Mutating a minibinder against cob(I)yrinic acid a,c-diamide adenosyltransferase

The target is cob(I)yrinic acid a,c-diamide adenosyltransferase from Bacillaceae.

Target sequence: MRLYTRTGDEGMTRVKGGKKAKDSVRVEAYGSCDELNCFVGRAVSLLTQTEHLDIRDDLTAIQHEIFDCASDLSNIRESAVFKVKKDRIDKLETLIDTYQKEVRQMNGSVTFPAPAQELVLCASIAKRIERKITTLHKEEQINEIVLAYMNRLSDLLNISAKVVSVRGNAG

Starting binder sequence: GSGPSGLTPAERAAIREVFEEQLASLTARLRELEQEYEDAVADGDNPDAAEDALFDLEMMIKLIENLVLMYKAQ

The predicted pose of the binder on its target:
């Protein structure tokens, strides 16, 4: 497999069902999902402590779901069968509720360790992607579940940062 | 005790090895899908499903390659 394509040199890129300009809103939207996945991967690499392994496992599963979001966003076929379903959002909501309950049972955070800093950045990126998807949706058909997923994902990433901060309360 | 925040060189190498094993497996799957695409074209079948699977697999390989580089750079 080659690392490059000559179509890329002409400012176009392949999507499922055709080609789009590299600077199109659709390409920006799914390309930003790949960027988010890299930053989530970096956050995962910093969650090495035993008390963070559950959060690491949850984020690793979420990386697969972000990939599926990008795949759905790249699909312009009229016959598209989308990967991301409502149950993925239900799973995020369950996780958010669990983490929020933990944070509410503790006093406010006194630390802001590196993995929490990375997760806050990831949440900001997810919000930016949500805005790009909103713009895309005004002009083109999308899997609308992906838009809702990104909205909920930003909430998960923020609360995950708070859990890491309160568990890492070292003064 | 434990080392500084972040990963030890051994932990980084172990994580990198997992991604490298995934990369090898995905590369083997890529060859299979390339054959499926070629077979569909040769048989006059619609290659769209194989083409879309190739797209997803190429995207996944790129992501895993970037993750491998992240663990090398640290």
């Amino acid at each position: 497999m080659r690392l490059y394509t000559r179509t890329g040199d002409e400012g176009m890129t392949r999507v499922k069902g055709g080609k789009k300009a590299k600077d199109s809103v659709r390409v920006e939207a799914y390309g930003s999902c790949d960027e988010l996945n890299c930053f989530v991967g970096r956050a995962v690499s910093l969650l090495t402590q035993t008390e963070h392994l559950d959060i690491r496992d949850d984020l690793t599963a979420i990386q697969h779901e972000i990939f599926d979001c990008a795949s759905d966003l790249s699909n312009i076929r009229e016959s598209a069968v989308f990967k991301v379903k409502k149950d993925r959002i239900d799973k995020l909501e369950t996780l958010i509720d669990t983490y929020q309950k933990e944070v509410r049972q503790m006093n406010g955070s006194v630390t802001f360790p590196a993995p929490a800093q990375e997760l806050v950045l990831c949440a900001s990126i997810a919000k930016r992607i949500e805005r790009k998807i909103t713009t895309l949706h005004k002009e083109e058909q999308i899997n609308e579940i992906v838009l809702a997923y990104m909205n909920r994902l930003s909430d998960l990433l923020n609360i995950s940062a708070k859990v890491v901060s309160v568990r890492g309360n070292a003064g | 005790g434990s080392g500084p925040s972040g990963l030890t060189p051994a932990e980084r190498a172990a994580i990198r090895e997992v991604f490298e094993e995934q990369l090898a497996s995905l590369t083997a799957r890529l060859r299979e899908l390339e054959q499926e695409y070629e077979d569909a074209v040769a048989d006059g079948d619609n290659p769209d499903a194989a083409e879309d699977a190739l797209f997803d697999l190429e995207m996944m390989i790129k992501l895993i390659e970037n993750l491998v580089l992240m663990y090398k750079a640290q």

All structures and outcomes here are computed predictions, and no binding has been measured.

Trial 1 introduces Glu51Gln + Glu58His into the starting binder, our incumbent, or best design so far. The resulting complex is predicted to be looser than the incumbent's. On the binder's second helix, Glu51 originally forms a salt bridge with target Arg77, and Glu58 rests against target Met1. The variant cannot be placed reliably, so losing the bridge is only a possible cause. Neither mutation is kept.

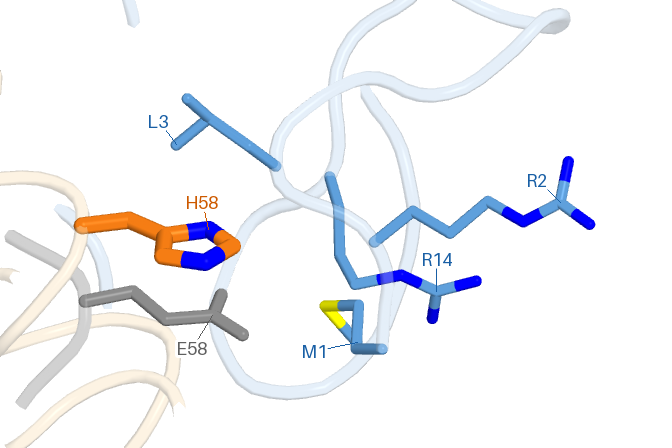
Glu58His near target Met1, Arg2, Leu3 and Arg14, with the old side chain gray, the new one orange and target residues blue. The close-ups each come from a single predicted structure, whose polar contacts are dashed; the description keeps to bonds found in a majority of the models.

Trial 2 tests Leu7Ser + Leu30Phe, a variant that is expected to bind on par with the incumbent. In the binder's opening loop, the small serine only grazes target Ser45 and Thr48, where leucine packed. On the first helix, phenylalanine turns a marginal contact with target Met1 into packing. Loss and gain may cancel, or both may matter little. The incumbent stays.

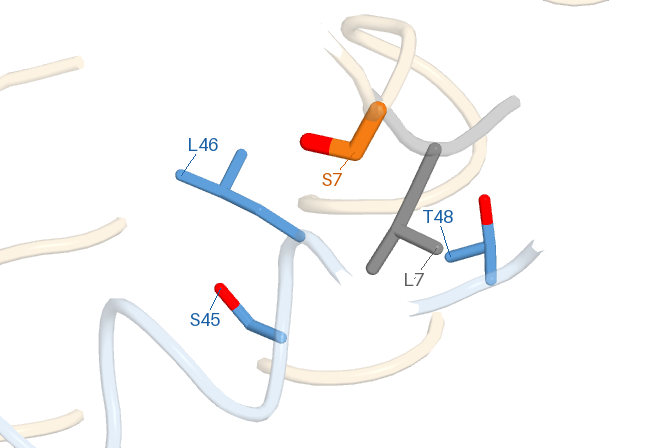
Leu7Ser beside target Ser45, Leu46 and Thr48.

In trial 3, after Met59Arg, predicted binding improves greatly. The methionine, on the second helix, lies against target Phe67, Ala70 and Ser71. Arginine still packs against Phe67 and Ala70, and adds a salt bridge to target Asp34 and a hydrogen bond to the Phe67 backbone. Its hydrocarbon stem apparently does much of methionine's work while its charged tip satisfies polar partners that methionine leaves unused. This variant becomes the incumbent.

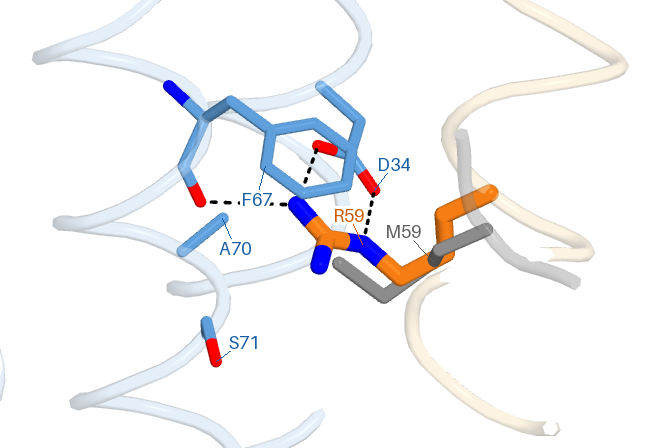
Met59Arg among target Asp34, Phe67, Ala70 and Ser71.

For the binder carrying Arg12Lys + Tyr71Leu in trial 4, modelled association is disfavored relative to the incumbent. Neither side chain at binder position 12 holds a lasting contact. Near the end of the second helix, Tyr71 packs against target Ser45, which the shorter leucine hardly reaches. That loss is the more visible explanation, although the mutations are not tested separately. Both are dropped.

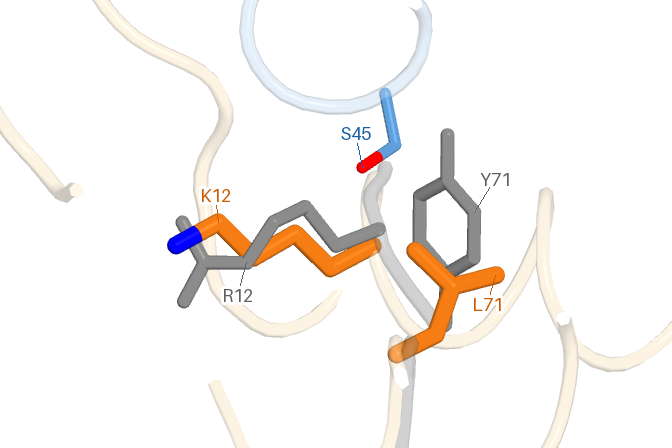
Arg12Lys + Tyr71Leu with target Ser45, the old binder superimposed on the new pose.

Trial 5 makes Glu51Lys, and the modelled complex is likely looser than with the incumbent. The salt bridge to target Arg77 disappears, leaving the lysine only a glancing contact with target Arg14. A positive side chain cannot replace a carboxylate as arginine's partner, which probably explains the decline. Glu51 is retained.

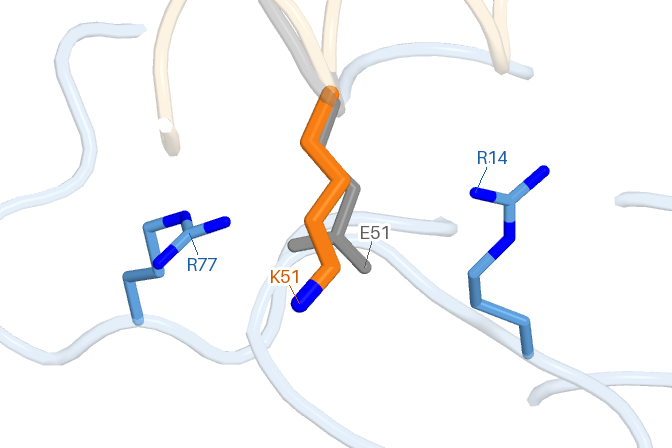
Glu51Lys with target Arg14 and Arg77.

The Asp48Gln variant of trial 6 is predicted to show weaker binding than the incumbent. Binder Asp48, a helical turn from Glu51, both packs and forms a salt bridge with target Arg77. Glutamine preserves the packing but lacks the charge, suggesting that contact alone is not enough here. Asp48 stays.

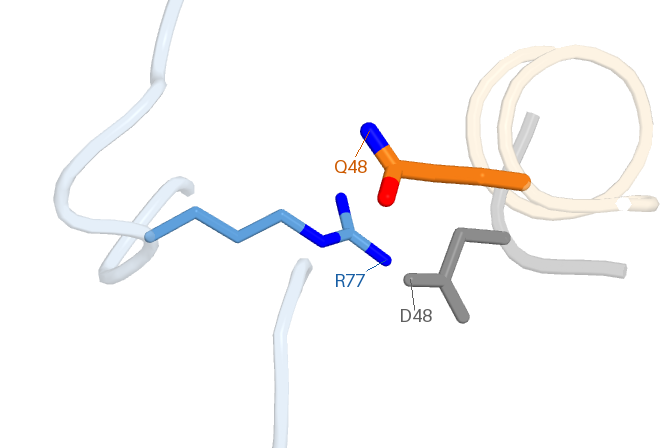
Asp48Gln beside target Arg77.

In trial 7, after Glu58Lys, computed binding remains comparable. In the incumbent, Glu58 only brushes target Met1, and lysine finds no regular partner. The charge reversal that is costly at position 51 thus seems tolerable where no salt bridge is at stake. This also hints that position 51 drove the result of trial 1, though the substitutions differ. The incumbent is unchanged.

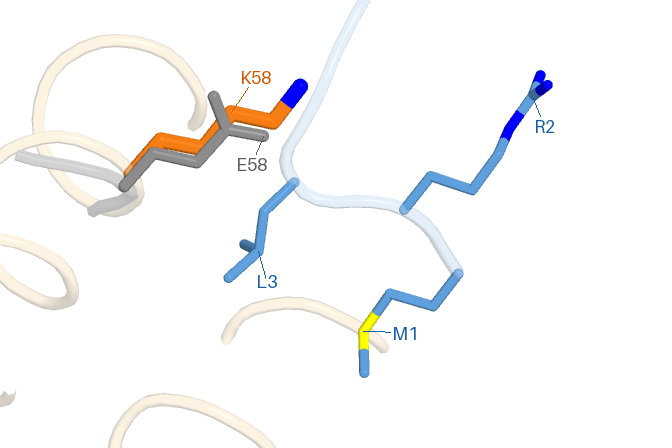
Glu58Lys near target Met1, Arg2 and Leu3.

For the binder carrying Leu30Lys + Arg59Tyr in trial 8, predicted association is strongly disfavored relative to the incumbent. No dependable arrangement of the complex emerges. Binder Leu30 has only a faint contact with target Met1 to lose, whereas Arg59 engages target Asp34, Phe67 and Ala70. A rigid, neutral tyrosine cannot reproduce the salt bridge and is the likelier cause, but the new lysine may contribute. Both mutations are discarded.

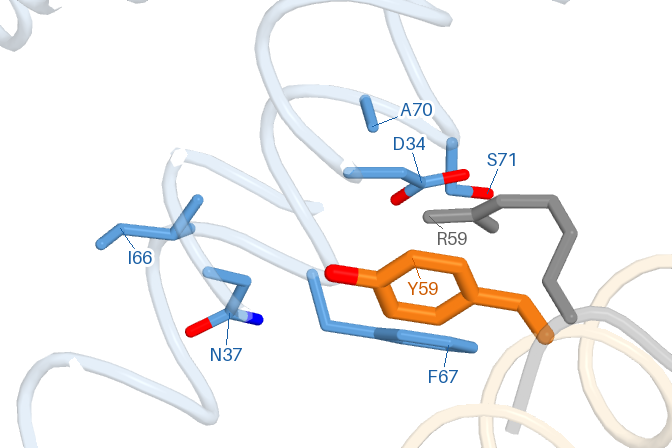
Arg59Tyr superimposed on the earlier design's pose, with target residues including Asp34, Phe67, Ala70 and Ser71.

Trial 9 places Ser5Tyr in the opening loop, and the complex is predicted to be no different in strength from the incumbent's. Serine skims target Thr48; tyrosine extends to target Gln49 and Thr50 as well, but just as lightly. Extra reach without close packing appears to add little, and the mutation is not kept.

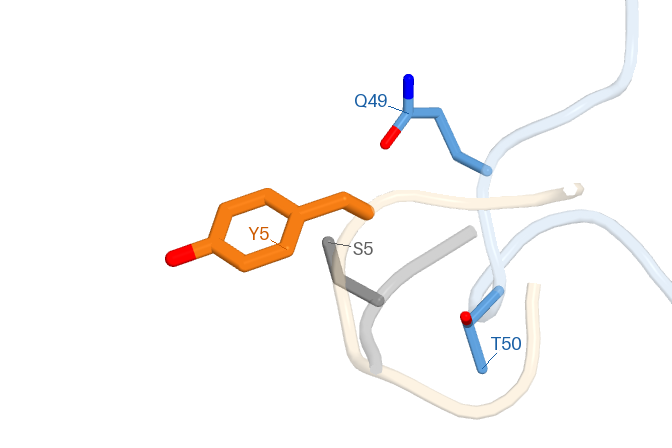
Ser5Tyr near target Gln49 and Thr50.

The Gln74Asn variant of trial 10 is expected to bind about as well as the incumbent. The binder's terminal glutamine has no persistent contact, and asparagine merely grazes target Ser45 and Leu46. Shortening an amide side chain at a probably mobile chain end changes little chemistry. The incumbent stands.

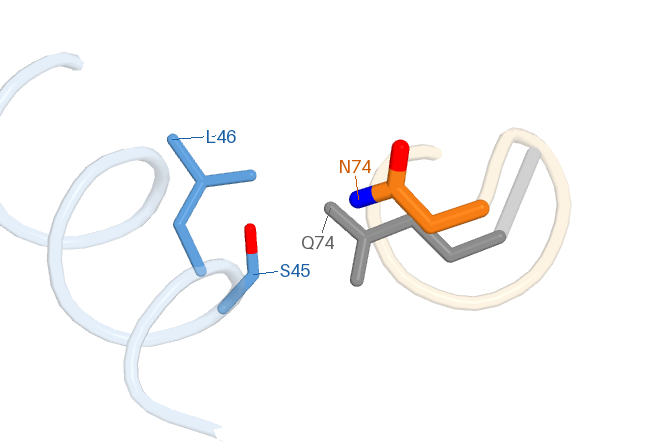
Gln74Asn near target Ser45 and Leu46.

In trial 11, after Arg12Phe, predicted binding remains comparable. Phenylalanine on the first helix settles against target Thr48, where arginine had no stable contact. The contacts do not explain why this added packing brings no benefit. Arg12 is retained.

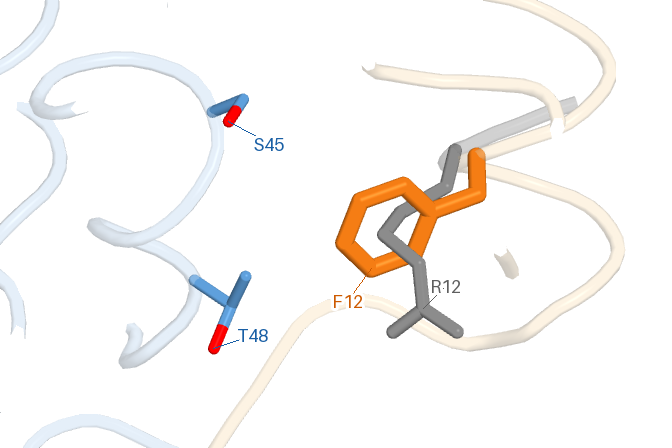
Arg12Phe with target Ser45 and Thr48.

For the binder carrying Asp52Glu + Leu67Gly in trial 12, modelled association is disfavored relative to the incumbent. Glu52 keeps aspartate's packing with target Lys16 and its bridge to target Arg77, and adds a hydrogen bond to target Asn75. Glycine, however, gives up leucine's packing against target Gly41. The binder also shifts, its Leu63 leaving target Asn37 and Cys38 for target Phe67. Glycine may leave a gap and destabilize the second helix, but the longer acid could also displace the binder. Neither mutation is kept.

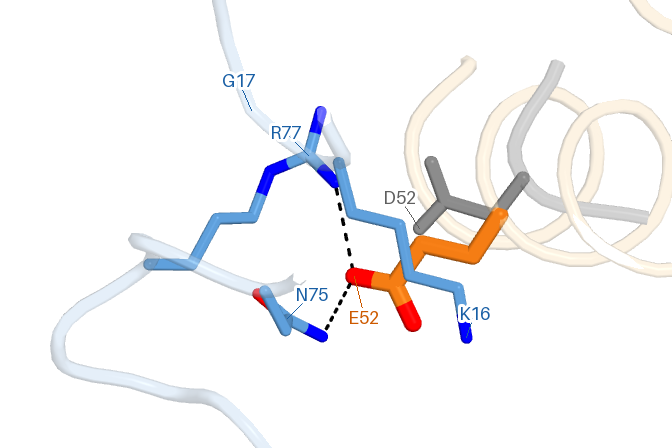
Asp52Glu among target Lys16, Gly17, Asn75 and Arg77.

Trial 13 combines Gln22Arg + Asn66His, and the modelled complex is likely tighter than with the incumbent. On the second helix, histidine packs against target Cys38, which asparagine scarcely reaches; its ring plausibly offers the sulfur a broader surface. Position 22, on the first helix, has no consistent contact before or after. The contacts point to histidine, but the gain belongs to the pair, and both are carried forward.

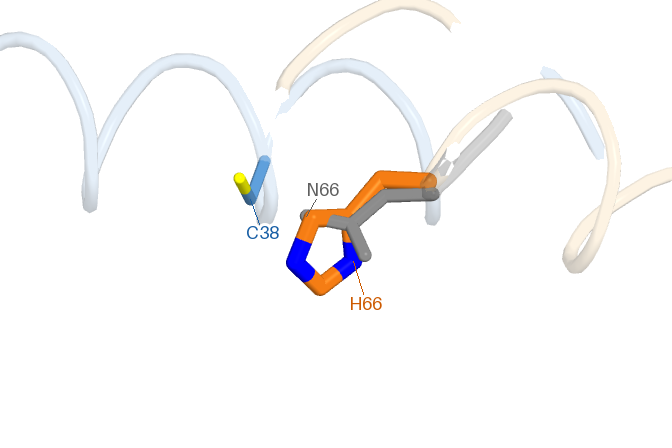
Asn66His beside target Cys38.

The Leu26Phe variant of trial 14 is predicted to show stronger binding than the incumbent. Leucine at this first-helix position makes no sustained contact, whereas phenylalanine packs against target Thr60, Gln63 and His64. The pose shifts: binder Val18 meets target Thr48 and Arg56, and binder Glu21 forms a salt bridge with that arginine. In exchange, the binder's opening loop loses backbone hydrogen bonds to target Thr48 and Thr50. The larger ring seems to draw the first helix onto the target, a gain that outweighs the loop contacts. This variant becomes the incumbent.

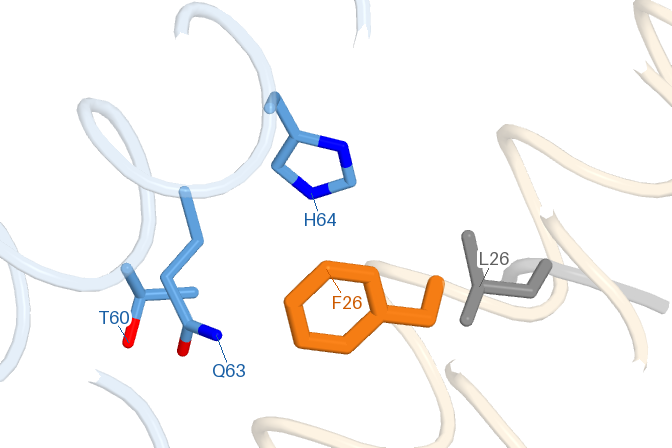
Leu26Phe with target Thr60, Gln63 and His64, the old binder superimposed on the new pose.

In trial 15, after Ile15Gln + Leu63Phe, predicted binding deteriorates sharply. Glutamine loses isoleucine's light touch on target Thr48, while phenylalanine keeps leucine's packing against target Asn37 and adds target Cys38. Yet the binder moves, and the newly acquired contacts of its Val18 and Glu21 vanish. Either extra bulk at 63 or polarity at 15 could unseat the first helix. Both mutations are dropped.

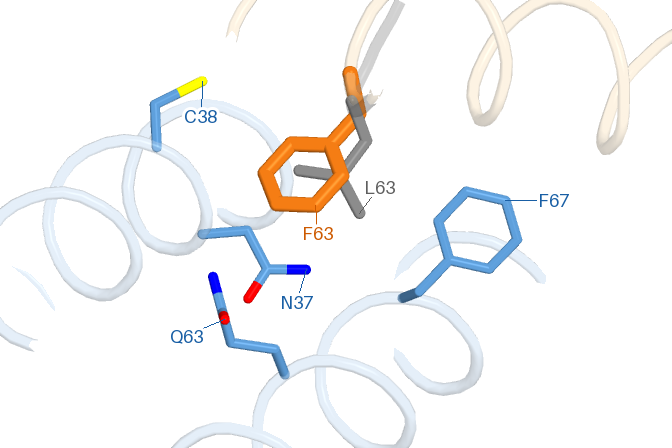
Leu63Phe among target Asn37, Cys38, Gln63 and Phe67.

For the binder carrying Arg29Lys in trial 16, computed association is strongly disfavored relative to the incumbent. From the first helix, Arg29 packs against target His64 and Phe67 and forms a salt bridge with target Asp68, despite the nearby positive charge of target Lys83. Lysine holds none of these contacts, and the pose shifts, again disengaging binder Val18 and Glu21. Since charge is conserved, arginine's reach and flat guanidinium group are probably what matter. Arg29 stays.

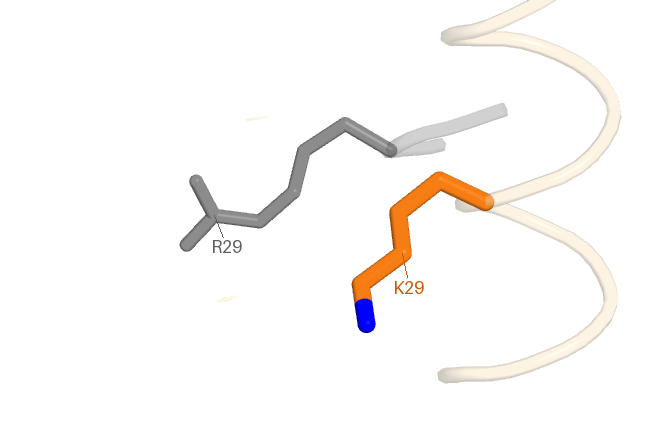
Arg29Lys, with the old binder superimposed on the new pose and no target residue near enough to draw.

Trial 17 introduces Asp52Glu + Asp56Val, and the complex is expected to be much looser than with the incumbent. The variant has no trustworthy pose, so only the old contacts can guide us. On the second helix, Asp56 bridges target Lys16 and Lys83, hydrogen bonds to target Ser71 and packs against target Phe67. Valine can supply none of the polar interactions, making it the stronger suspect. However, Asp52Glu also appears in the unfavorable trial 12 and cannot be cleared. The incumbent stays.

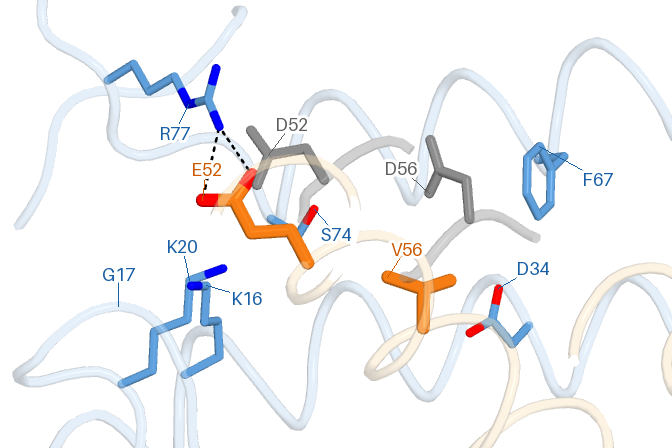
Asp52Glu + Asp56Val with target residues including Lys16, Phe67, Ser74 and Arg77.

The best design overall carries Gln22Arg + Leu26Phe + Met59Arg + Asn66His. Its interface is modelled with confidence, and it is predicted to bind far better than the starting binder.

Final sequence: GSGPSGLTPAERAAIREVFEERLASFTARLRELEQEYEDAVADGDNPDAAEDALFDLERMIKLIEHLVLMYKAQ

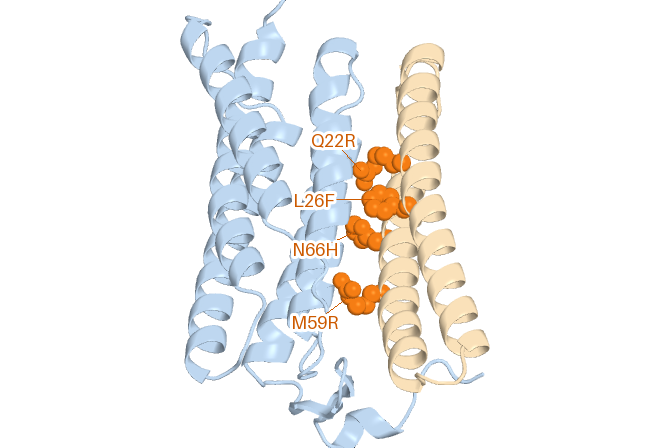
The final complex, with the target pale blue, the binder pale orange and side chains that differ from the start as orange spheres.

For this target, the predictions favor a binder that engages with both helices. On the second helix, they favor acids at 48 and 51 facing target Arg77, and an arginine at 59 that packs against target Phe67 while reaching target Asp34. Aspartates at 52 and 56, leucines at 63 and 67, and histidine at 66 are also preferred, though on the evidence of paired mutations. Binder Phe55 and Met60 supply further packing but remain untested.

On the first helix, the predictions favor an aromatic ring at 26 against target Thr60, Gln63 and His64, and specifically arginine at 29 facing target Asp68. In that pose, binder Val18 and Glu21 engage target Arg56, and binder Arg22, without a partner when introduced, hydrogen bonds to target Thr60 and Gln63. The changes tried at peripheral positions 5, 58 and 74 offer no predicted gain. The changes to avoid are those that neutralize or reverse a paired charge, replace a well-seated arginine, or add a local contact while pulling the first helix away.